Student: An isoleucine on one strand of this target meets both chains of an antibody Fv. The target is a nucleotide modification associated domain-containing protein from Halobacteria.

Target sequence: MDDGVTELEQRSRIYQDETIARIRVLEVPSSETYPRGVKYAFHYGVRGAPNPIIRFDNHHGPDELHLETETFELNRPALTTLRNAWIAALPAAKRSDWR

Starting design: VH: QVQLVQSGAEVKKPGASVKVSCKAFGYTFTDYKIHWVRQAPGQGLEWVGWINPKSGTTKYAQKFQGRVTMTRDTSISTAYMELSRLRSDDTAVYYCAREDLSDGQPRLDVWGQGTMVTVSS VL: DIQMTQSPSSVSASVGDRVTIACRASQDDENLLNWYQQRPGKAPQLLIYANDKLQSGVPSRFSGSGSGTDFTLTINSLQPEDFATYYCQQYVDYPLTFGGGTKLEIK

Here is the predicted structure of the unmutated complex.
């Protein structure tokens, strides 16, 4: 019905300290950019800030870890591995919100 | 009973200041931000800003920056909004509203009854 | 600033009708979209938050739906107390912004 994009997961939490944690997982048409047909982001950062505190995504195709201003390429991680790594990187008080 | 009760209507001249109070009942005042939202006669809703009662930290819409000051007194569970250098287009009902964020999905779940501020010469 | 466009600006309907009200955000809202009801002379009251979550105490005839930039409030089987003005509100970015409102009137 849509443009071939299906939202598999969309969840956000805003915290009292003005941070946001967000998961977005989309099923997209397979392409050179998204050969597995999945586009994802696992985000934690200050609301409105240009850079995350931590973010895993494949927005540009490659699987990436963003730590503040630095970017690292990952070797085709499983989504469950990314989710668990992202949860572990959250401040301790916030982790149970995502398990 | 959770509620927010605001101070009474005000009539001011251009150039004056107004300070509106918002007293909280029935919940822990410091656990929830208080937002201020205004509505000019016959118009929609416009966000002014918020205060975090625990820390006293504030955030203001840019158009009010420099003219609005939000404060609170935690000993009487009361938030205040002061708007200075009033103009006729500041005539509006000013609402305080509590932000519920307990499940991470923010919303303004409790509203005061509103305070009419009329600015006229 | 994120602009919120509501349509229609007003609608006439009868008790028992099903009504839909649209809200469009100028950029992706990420489902941080709320709906409020305002009866004449009264403060707004929260109906729906996070796009589709029903506030406690709100009748189940109210529902929210949508994603991305396009959102809808649906009222099934209108009741006399539902004749009011409805506002959507985005909570994605500051300043928080509201739609222009939709006035629901009795036919």
């Amino acid at each position: 019905m849509d443009d071939g994009v299906t939202e598999l997961e969309q969840r956000s939490r805003i915290y009292q300290d003005e941070t946001i944690a967000r998961i977005r997982v989309l099923e997209v048409p397979s392409s050179e950019t998204y050969p597995r047909g999945v586009k994802y982001a696992f985000h934690y950062g200050v609301r409105g800030a240009p850079n995350p505190i931590i973010r895993f995504d494949n927005h540009h195709g490659p699987d990436e870890l963003h730590l503040e201003t630095e970017t690292f390429e990952l070797n085709r991680p499983a989504l469950t591995t990314l989710r668990n790594a992202w949860i572990a990187a959250l401040p301790a008080a916030k982790r149970s919100d995502w398990r | 009973q959770v509620q927010l009760v605001q101070s009474g209507a005000e009539v001011k001249k251009p150039g004056a200041s107004v300070k509106v109070s918002c007293k909280a009942f029935g919940y822990t005042f410091t656990d929830y931000k208080i937002h201020w939202v205004r509505q000019a006669p016959g118009q929609g809703l416009e966000w002014v800003g918020w205060i975090n009662p625990k820390s006293g930290t504030t955030k203001y819409a840019q158009k009010f920056q420099g003219r609005v000051t939000m404060t609170r007194d935690t000993s009487i569970s009361t938030a205040y909004m002061e708007l200075s250098r009033l103009r006729s287009d500041d005539t509006a009902v000013y609402y305080c509203a509590r932000e519920d964020l307990s499940d991470g999905q923010p919303r303004l779940d409790v509203w005061g009854q509103g305070t009419m501020v009329t600015v006229s010469s | 600033d994120i602009q919120m466009t509501q349509s229609p600006s007003s609608v006439s309907a009868s008790v028992g009708d099903r009504v839909t009200i649209a809200c469009r955000a100028s950029q992706d809202d990420e489902n941080l979209l709320n709906w409020y009801q305002q009866r004449p002379g009264k403060a707004p009251q929260l109906l729906i938050y996070a796009n589709d979550k029903l506030q406690s105490g709100v009748p189940s005839r109210f529902s929210g739906s949508g994603s991305g930039t396009d959102f809808t409030l649906t009222i099934n089987s209108l009741q006399p107390e539902d004749f009011a003005t409805y506002y959507c509100q985005q909570y994605v970015d500051y300043p928080l912004t509201f739609g222009g409102g939709t006035k629901l009137e009795i036919k």

Tutor: That is target I14, numbering sequentially along each chain, antibody included. Heavy-chain L101, G104 and P106 and light-chain L32 surround it. All structures and binding effects here are predictions, not measurements.

Student: Heavy-chain L101 rests against target I14, Y15 and Q16, while G104 hydrogen-bonds with I14, backbone to backbone. Following L to E at position 101 and G to Y at position 104, how does the variant compare with the start?

Tutor: It is predicted to bind far worse. No reliable pose emerges, and this pair cannot separate the two mutations' effects.

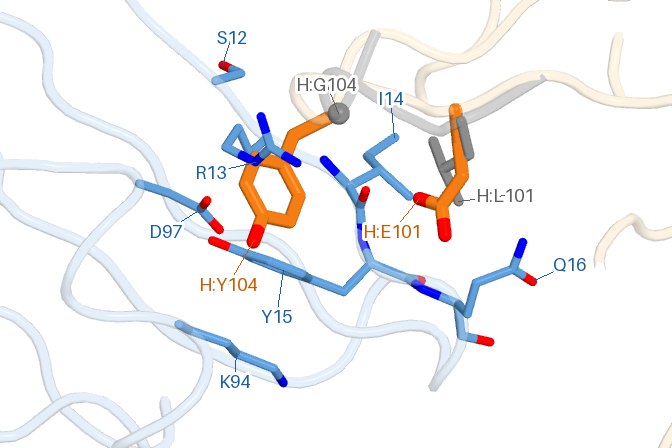
Heavy-chain L to E at position 101 and G to Y at position 104 are overlaid on the earlier pose near target I14, Y15 and Q16, with old side chains gray, new ones orange and target residues blue. Each close-up shows one of several predicted models, with close polar atoms joined by dashes; the text follows the consensus of the predictions, so the two can differ.

Student: The backbones of heavy-chain D31 and light-chain Y91 hydrogen-bond to target Q16 and R47, respectively. Is D to Y at position 31 with Y to E at position 91 better or worse?

Tutor: Neither; predicted binding is about the same. E91 keeps its bond and adds a salt bridge to R47, but Y31 only grazes Q16, and heavy-chain S102 loses its bond to target R13. These changes may cancel.

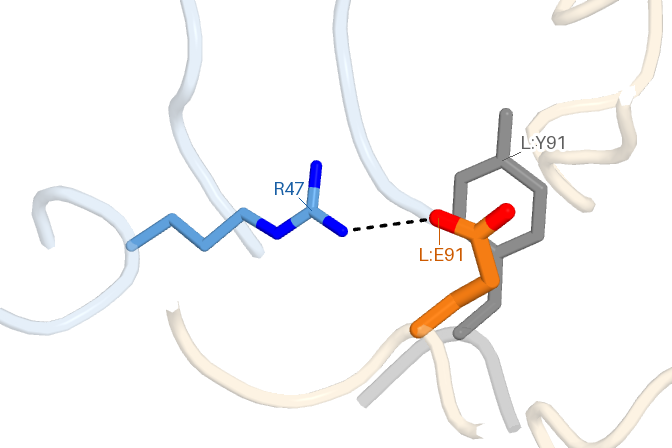
Light-chain Y to E at position 91 appears beside target R47.

Student: Back at the heavy-chain leucine touching target I14, Y15 and Q16, does L to D at position 101 make a stronger binder?

Tutor: No, a far weaker one is predicted, with no dependable pose. A short, charged side chain probably suits this largely nonpolar patch poorly.

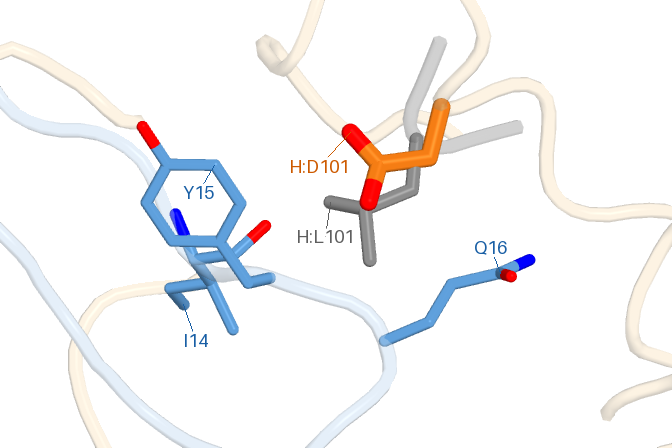
Heavy-chain L to D at position 101 appears with target I14, Y15 and Q16.

Student: Light-chain Y to W at position 91, where the backbone bonds to target R47, would impair recognition. True?

Tutor: Not true; modelled recognition stays steady. The bond survives, perhaps because either ring allows the same backbone position. Heavy-chain E99 comes near the like-charged target E18 without evident net cost.

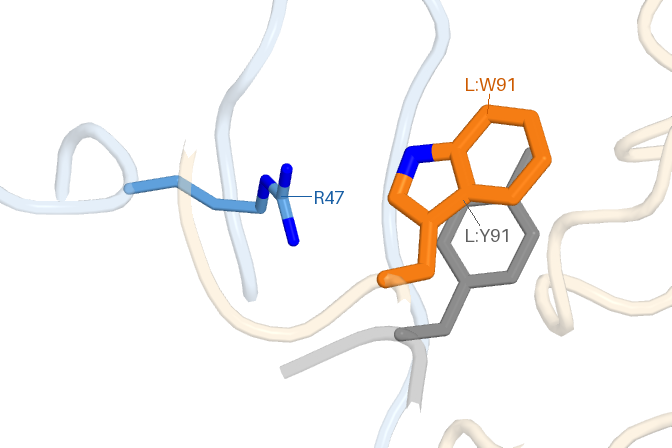
Light-chain Y to W at position 91 is drawn with target R47.

Student: Heavy-chain S102 bonds through its backbone to target R13. Gain, loss or no change from S to Q at position 102?

Tutor: Essentially no predicted change. Q102 hardly reaches R13, suggesting that this bond is dispensable.

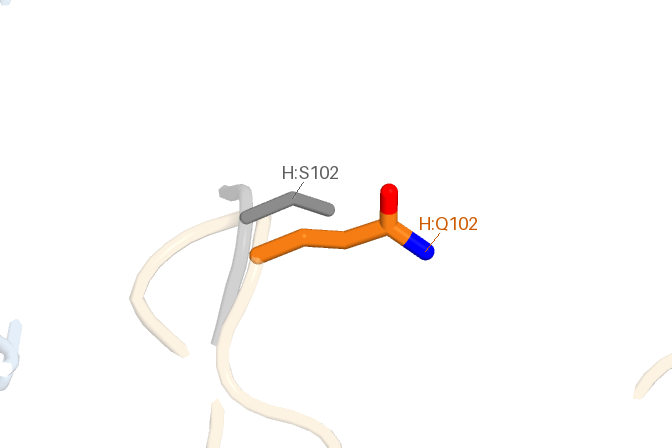
Heavy-chain S to Q at position 102 is shown with no target residue near enough to draw.

Student: The backbone of heavy-chain D103 also bonds to target R13. Does D to Q at position 103 make the binder stick better?

Tutor: No, computed binding stays roughly level. That bond remains and light-chain L32 gains contact with target S12, while heavy-chain D31 and K33 lose bonds to target Q16, and S102 to R13. The charge at 103 seems unnecessary.

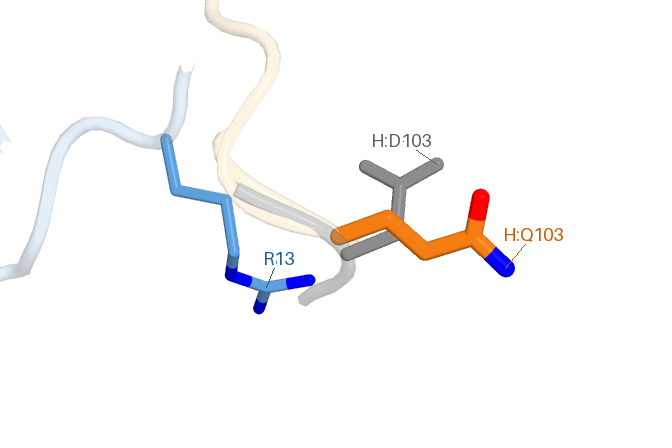
Heavy-chain D to Q at position 103 appears beside target R13.

Student: Heavy-chain G104 pairs with the backbone of target I14. Following G to V at position 104, how does binding compare?

Tutor: It is predicted to be far worse, with no trustworthy pose. Both variants replacing this glycine fare badly, so the loop may need its small size or unusual backbone angles.

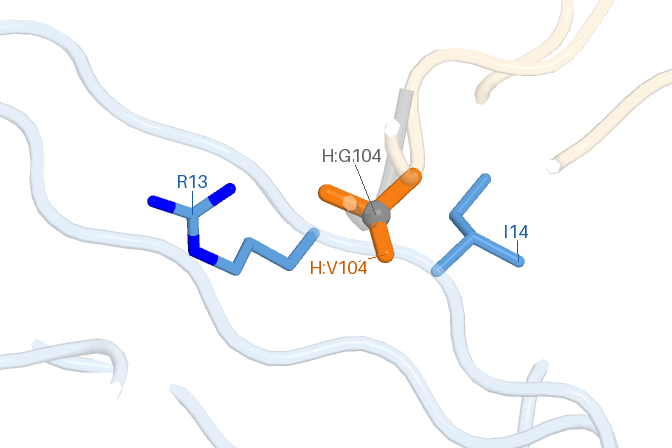
Heavy-chain G to V at position 104 is shown with target R13 and I14.

Student: Heavy-chain W50 lies against target E18, and D103 bonds to target R13. Is W to Y at position 50 with D to N at position 103 better or worse?

Tutor: Worse; predicted binding drops. Y50 hydrogen-bonds to E18, N103 keeps its bond, and light-chain N31 and L32 gain contacts. However, heavy-chain D31 and K33 lose bonds to target Q16, and L101 leaves target Y15. Since position 103 tolerates glutamine, losing the broad tryptophan ring is the likelier cause, though unproven.

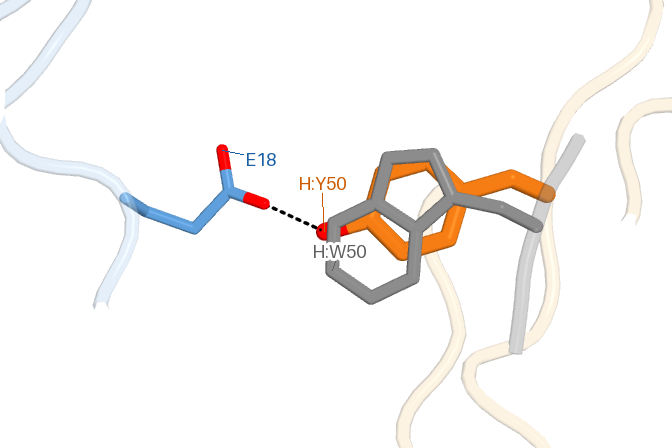
Heavy-chain W to Y at position 50 appears beside target E18.

Student: Light-chain E30 leans on target R22 and forms a salt bridge with it. Does E to F at position 30 make a stronger binder?

Tutor: Yes, stronger in the prediction, so it replaces the start as the running best. F30 lies against target Q10 and R22, although heavy-chain D31 and S102 lose their backbone bonds. A ring covering these side chains may be worth more than a salt bridge competing with water.

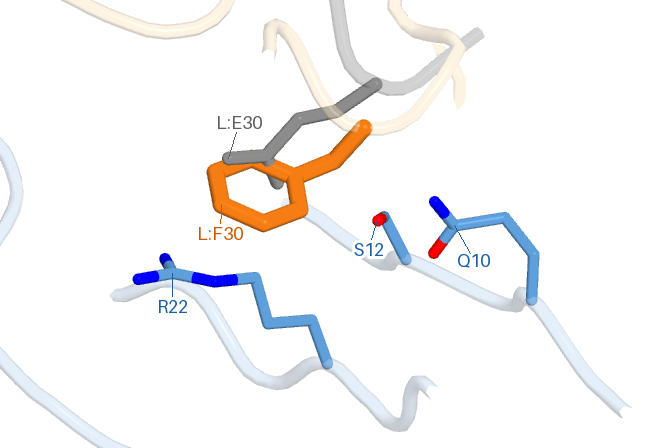
Light-chain E to F at position 30 is drawn with target Q10, S12 and R22.

Student: Light-chain D28 forms a salt bridge with target R24, while light-chain Y94 touches and hydrogen-bonds to target E18 and R47. D to Y at position 28 with Y to T at position 94 would impair recognition. True?

Tutor: True, predicted recognition is impaired. Y28 bonds to target Q10 and R24, but T94 makes no lasting contact, and heavy-chain L101 leaves target Q16. Threonine is probably too short to replace tyrosine, though neither mutation is tested alone.

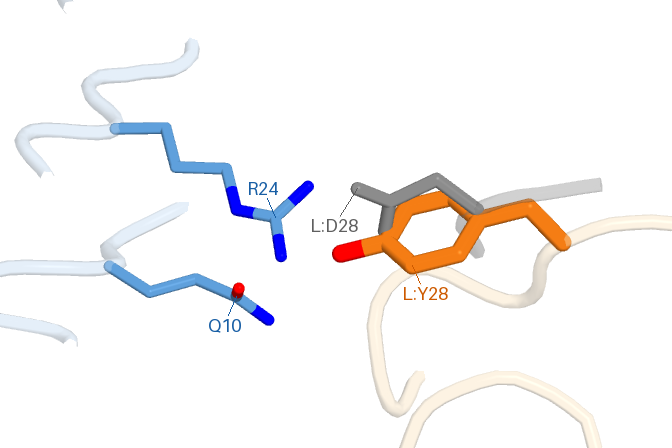
Light-chain D to Y at position 28 appears with target Q10 and R24.

Student: Gain, loss or no change from light-chain Y to V at position 91, whose backbone bonds to target R47?

Tutor: A predicted gain, so V91 joins F30 in the running best. The bond persists, and the backbone of light-chain F30 gains one to target Q10. Since tryptophan and the glutamate pair bring no gain, a compact nonpolar residue may help the neighbouring loops settle.

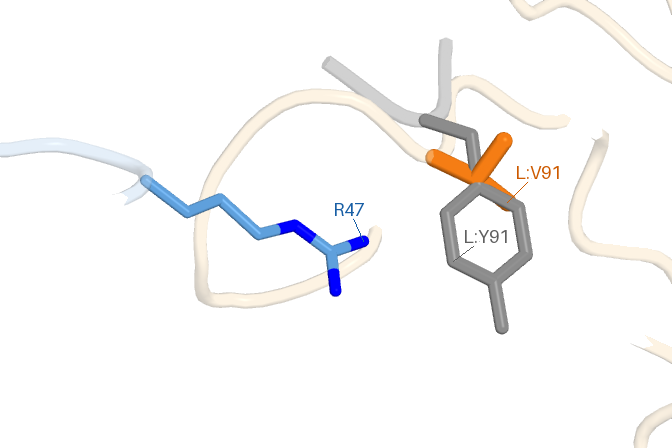
Light-chain Y to V at position 91 is shown beside target R47.

Student: Heavy-chain D103 bonds to target R13, and heavy-chain Q105 to the backbone of target S12. Does D to E at position 103 with Q to L at position 105 make the binder stick better?

Tutor: Yes, computed binding improves, and both mutations carry forward. E103 keeps the backbone bond, while L105 merely brushes S12. These contacts don't explain the gain.

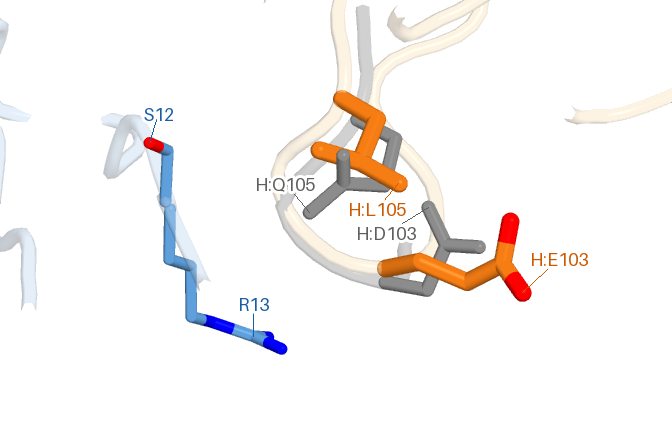
Heavy-chain D to E at position 103 and Q to L at position 105 appear with target S12 and R13.

Student: Light-chain N31 now touches target Q10, and light-chain V91 bonds to target R47. Following N to I at position 31 and V to Y at position 91, how does the variant compare with the running best?

Tutor: It is predicted to bind far worse. Both new residues only skim the target, and light-chain F30 loses its bonds to target Q10 and S12, despite a new salt bridge from light-chain D29 to target R22. Restoring tyrosine plausibly contributes, but I31 may too.

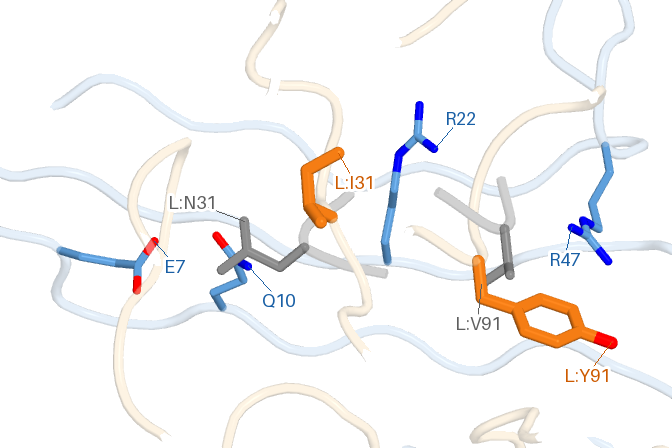
Light-chain N to I at position 31 and V to Y at position 91 appear with target E7, Q10, R22 and R47.

Student: In the running best, light-chain F30 nestles against target I20, R22 and H43, its backbone bonding to target Q10 and S12. Is F to W at position 30 better or worse?

Tutor: Neither; the prediction is about the same, and F30 stays. Tryptophan makes the same contacts, so its larger ring apparently adds little.

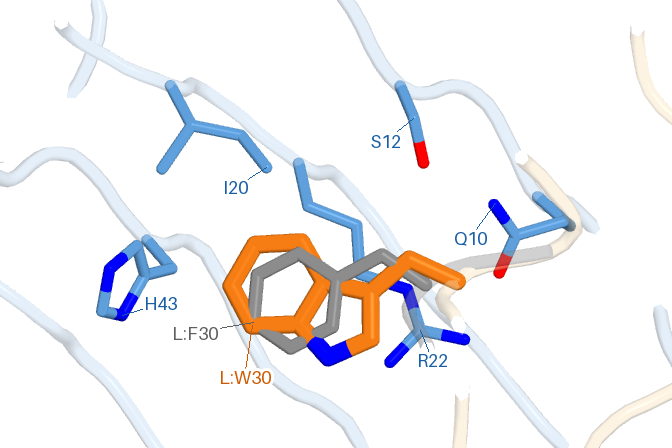
Light-chain F to W at position 30 is drawn with target Q10, S12, I20, R22 and H43.

Student: Heavy-chain S55 has no stable target contact, and heavy-chain L101 now touches target I14 and Q16. Does S to D at position 55 with L to F at position 101 make a stronger binder?

Tutor: Yes, it is predicted stronger and becomes the running best. F101 reaches target Y15 as well as I14 and Q16, while D55 still lacks stable contact and light-chain F30 loses its bond to target Q10. Broader nonpolar packing is the likely reason, though D55 could contribute.

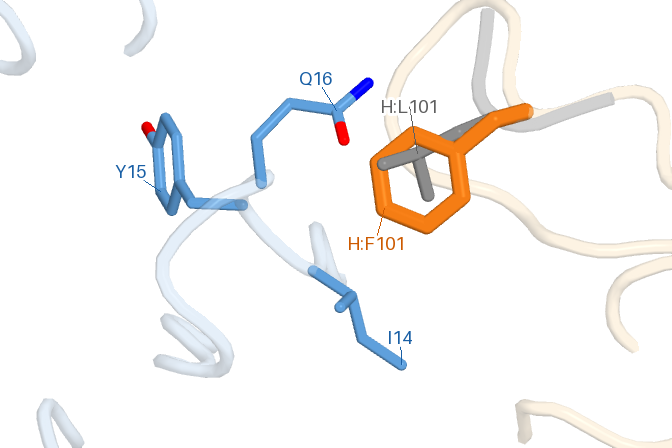
Heavy-chain L to F at position 101 appears with target I14, Y15 and Q16.

Student: Which design is best overall?

Tutor: That one, predicted to bind far better than the start. It carries heavy-chain D55, F101, E103 and L105, and light-chain F30 and V91.

Final design: VH: QVQLVQSGAEVKKPGASVKVSCKAFGYTFTDYKIHWVRQAPGQGLEWVGWINPKDGTTKYAQKFQGRVTMTRDTSISTAYMELSRLRSDDTAVYYCAREDFSEGLPRLDVWGQGTMVTVSS VL: DIQMTQSPSSVSASVGDRVTIACRASQDDFNLLNWYQQRPGKAPQLLIYANDKLQSGVPSRFSGSGSGTDFTLTINSLQPEDFATYYCQQVVDYPLTFGGGTKLEIK

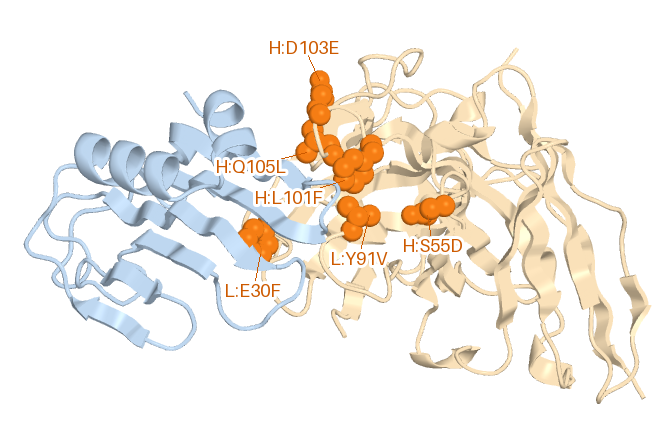
The final complex shows the target in pale blue and the binder in pale orange, with side chains that differ from the start as orange spheres.

Student: What does this target want from a binder?

Tutor: The predictions favor nonpolar packing and backbone pairing around target I14. That means leucine or, probably better, phenylalanine at heavy-chain 101 and glycine at 104, supported by heavy-chain P106 and light-chain L32.

On the light chain, they favor an aromatic ring at 30 against target I20, R22 and H43, and compact valine at 91. Light-chain Y94, spanning target E18 and R47, and N31, against target Q10, seem worth keeping, although that evidence comes from paired mutations.

Heavy-chain 102 and 103 appear tolerant of other polar residues. The clearest things to avoid are an acidic side chain at heavy-chain 101 and added bulk at heavy-chain 104.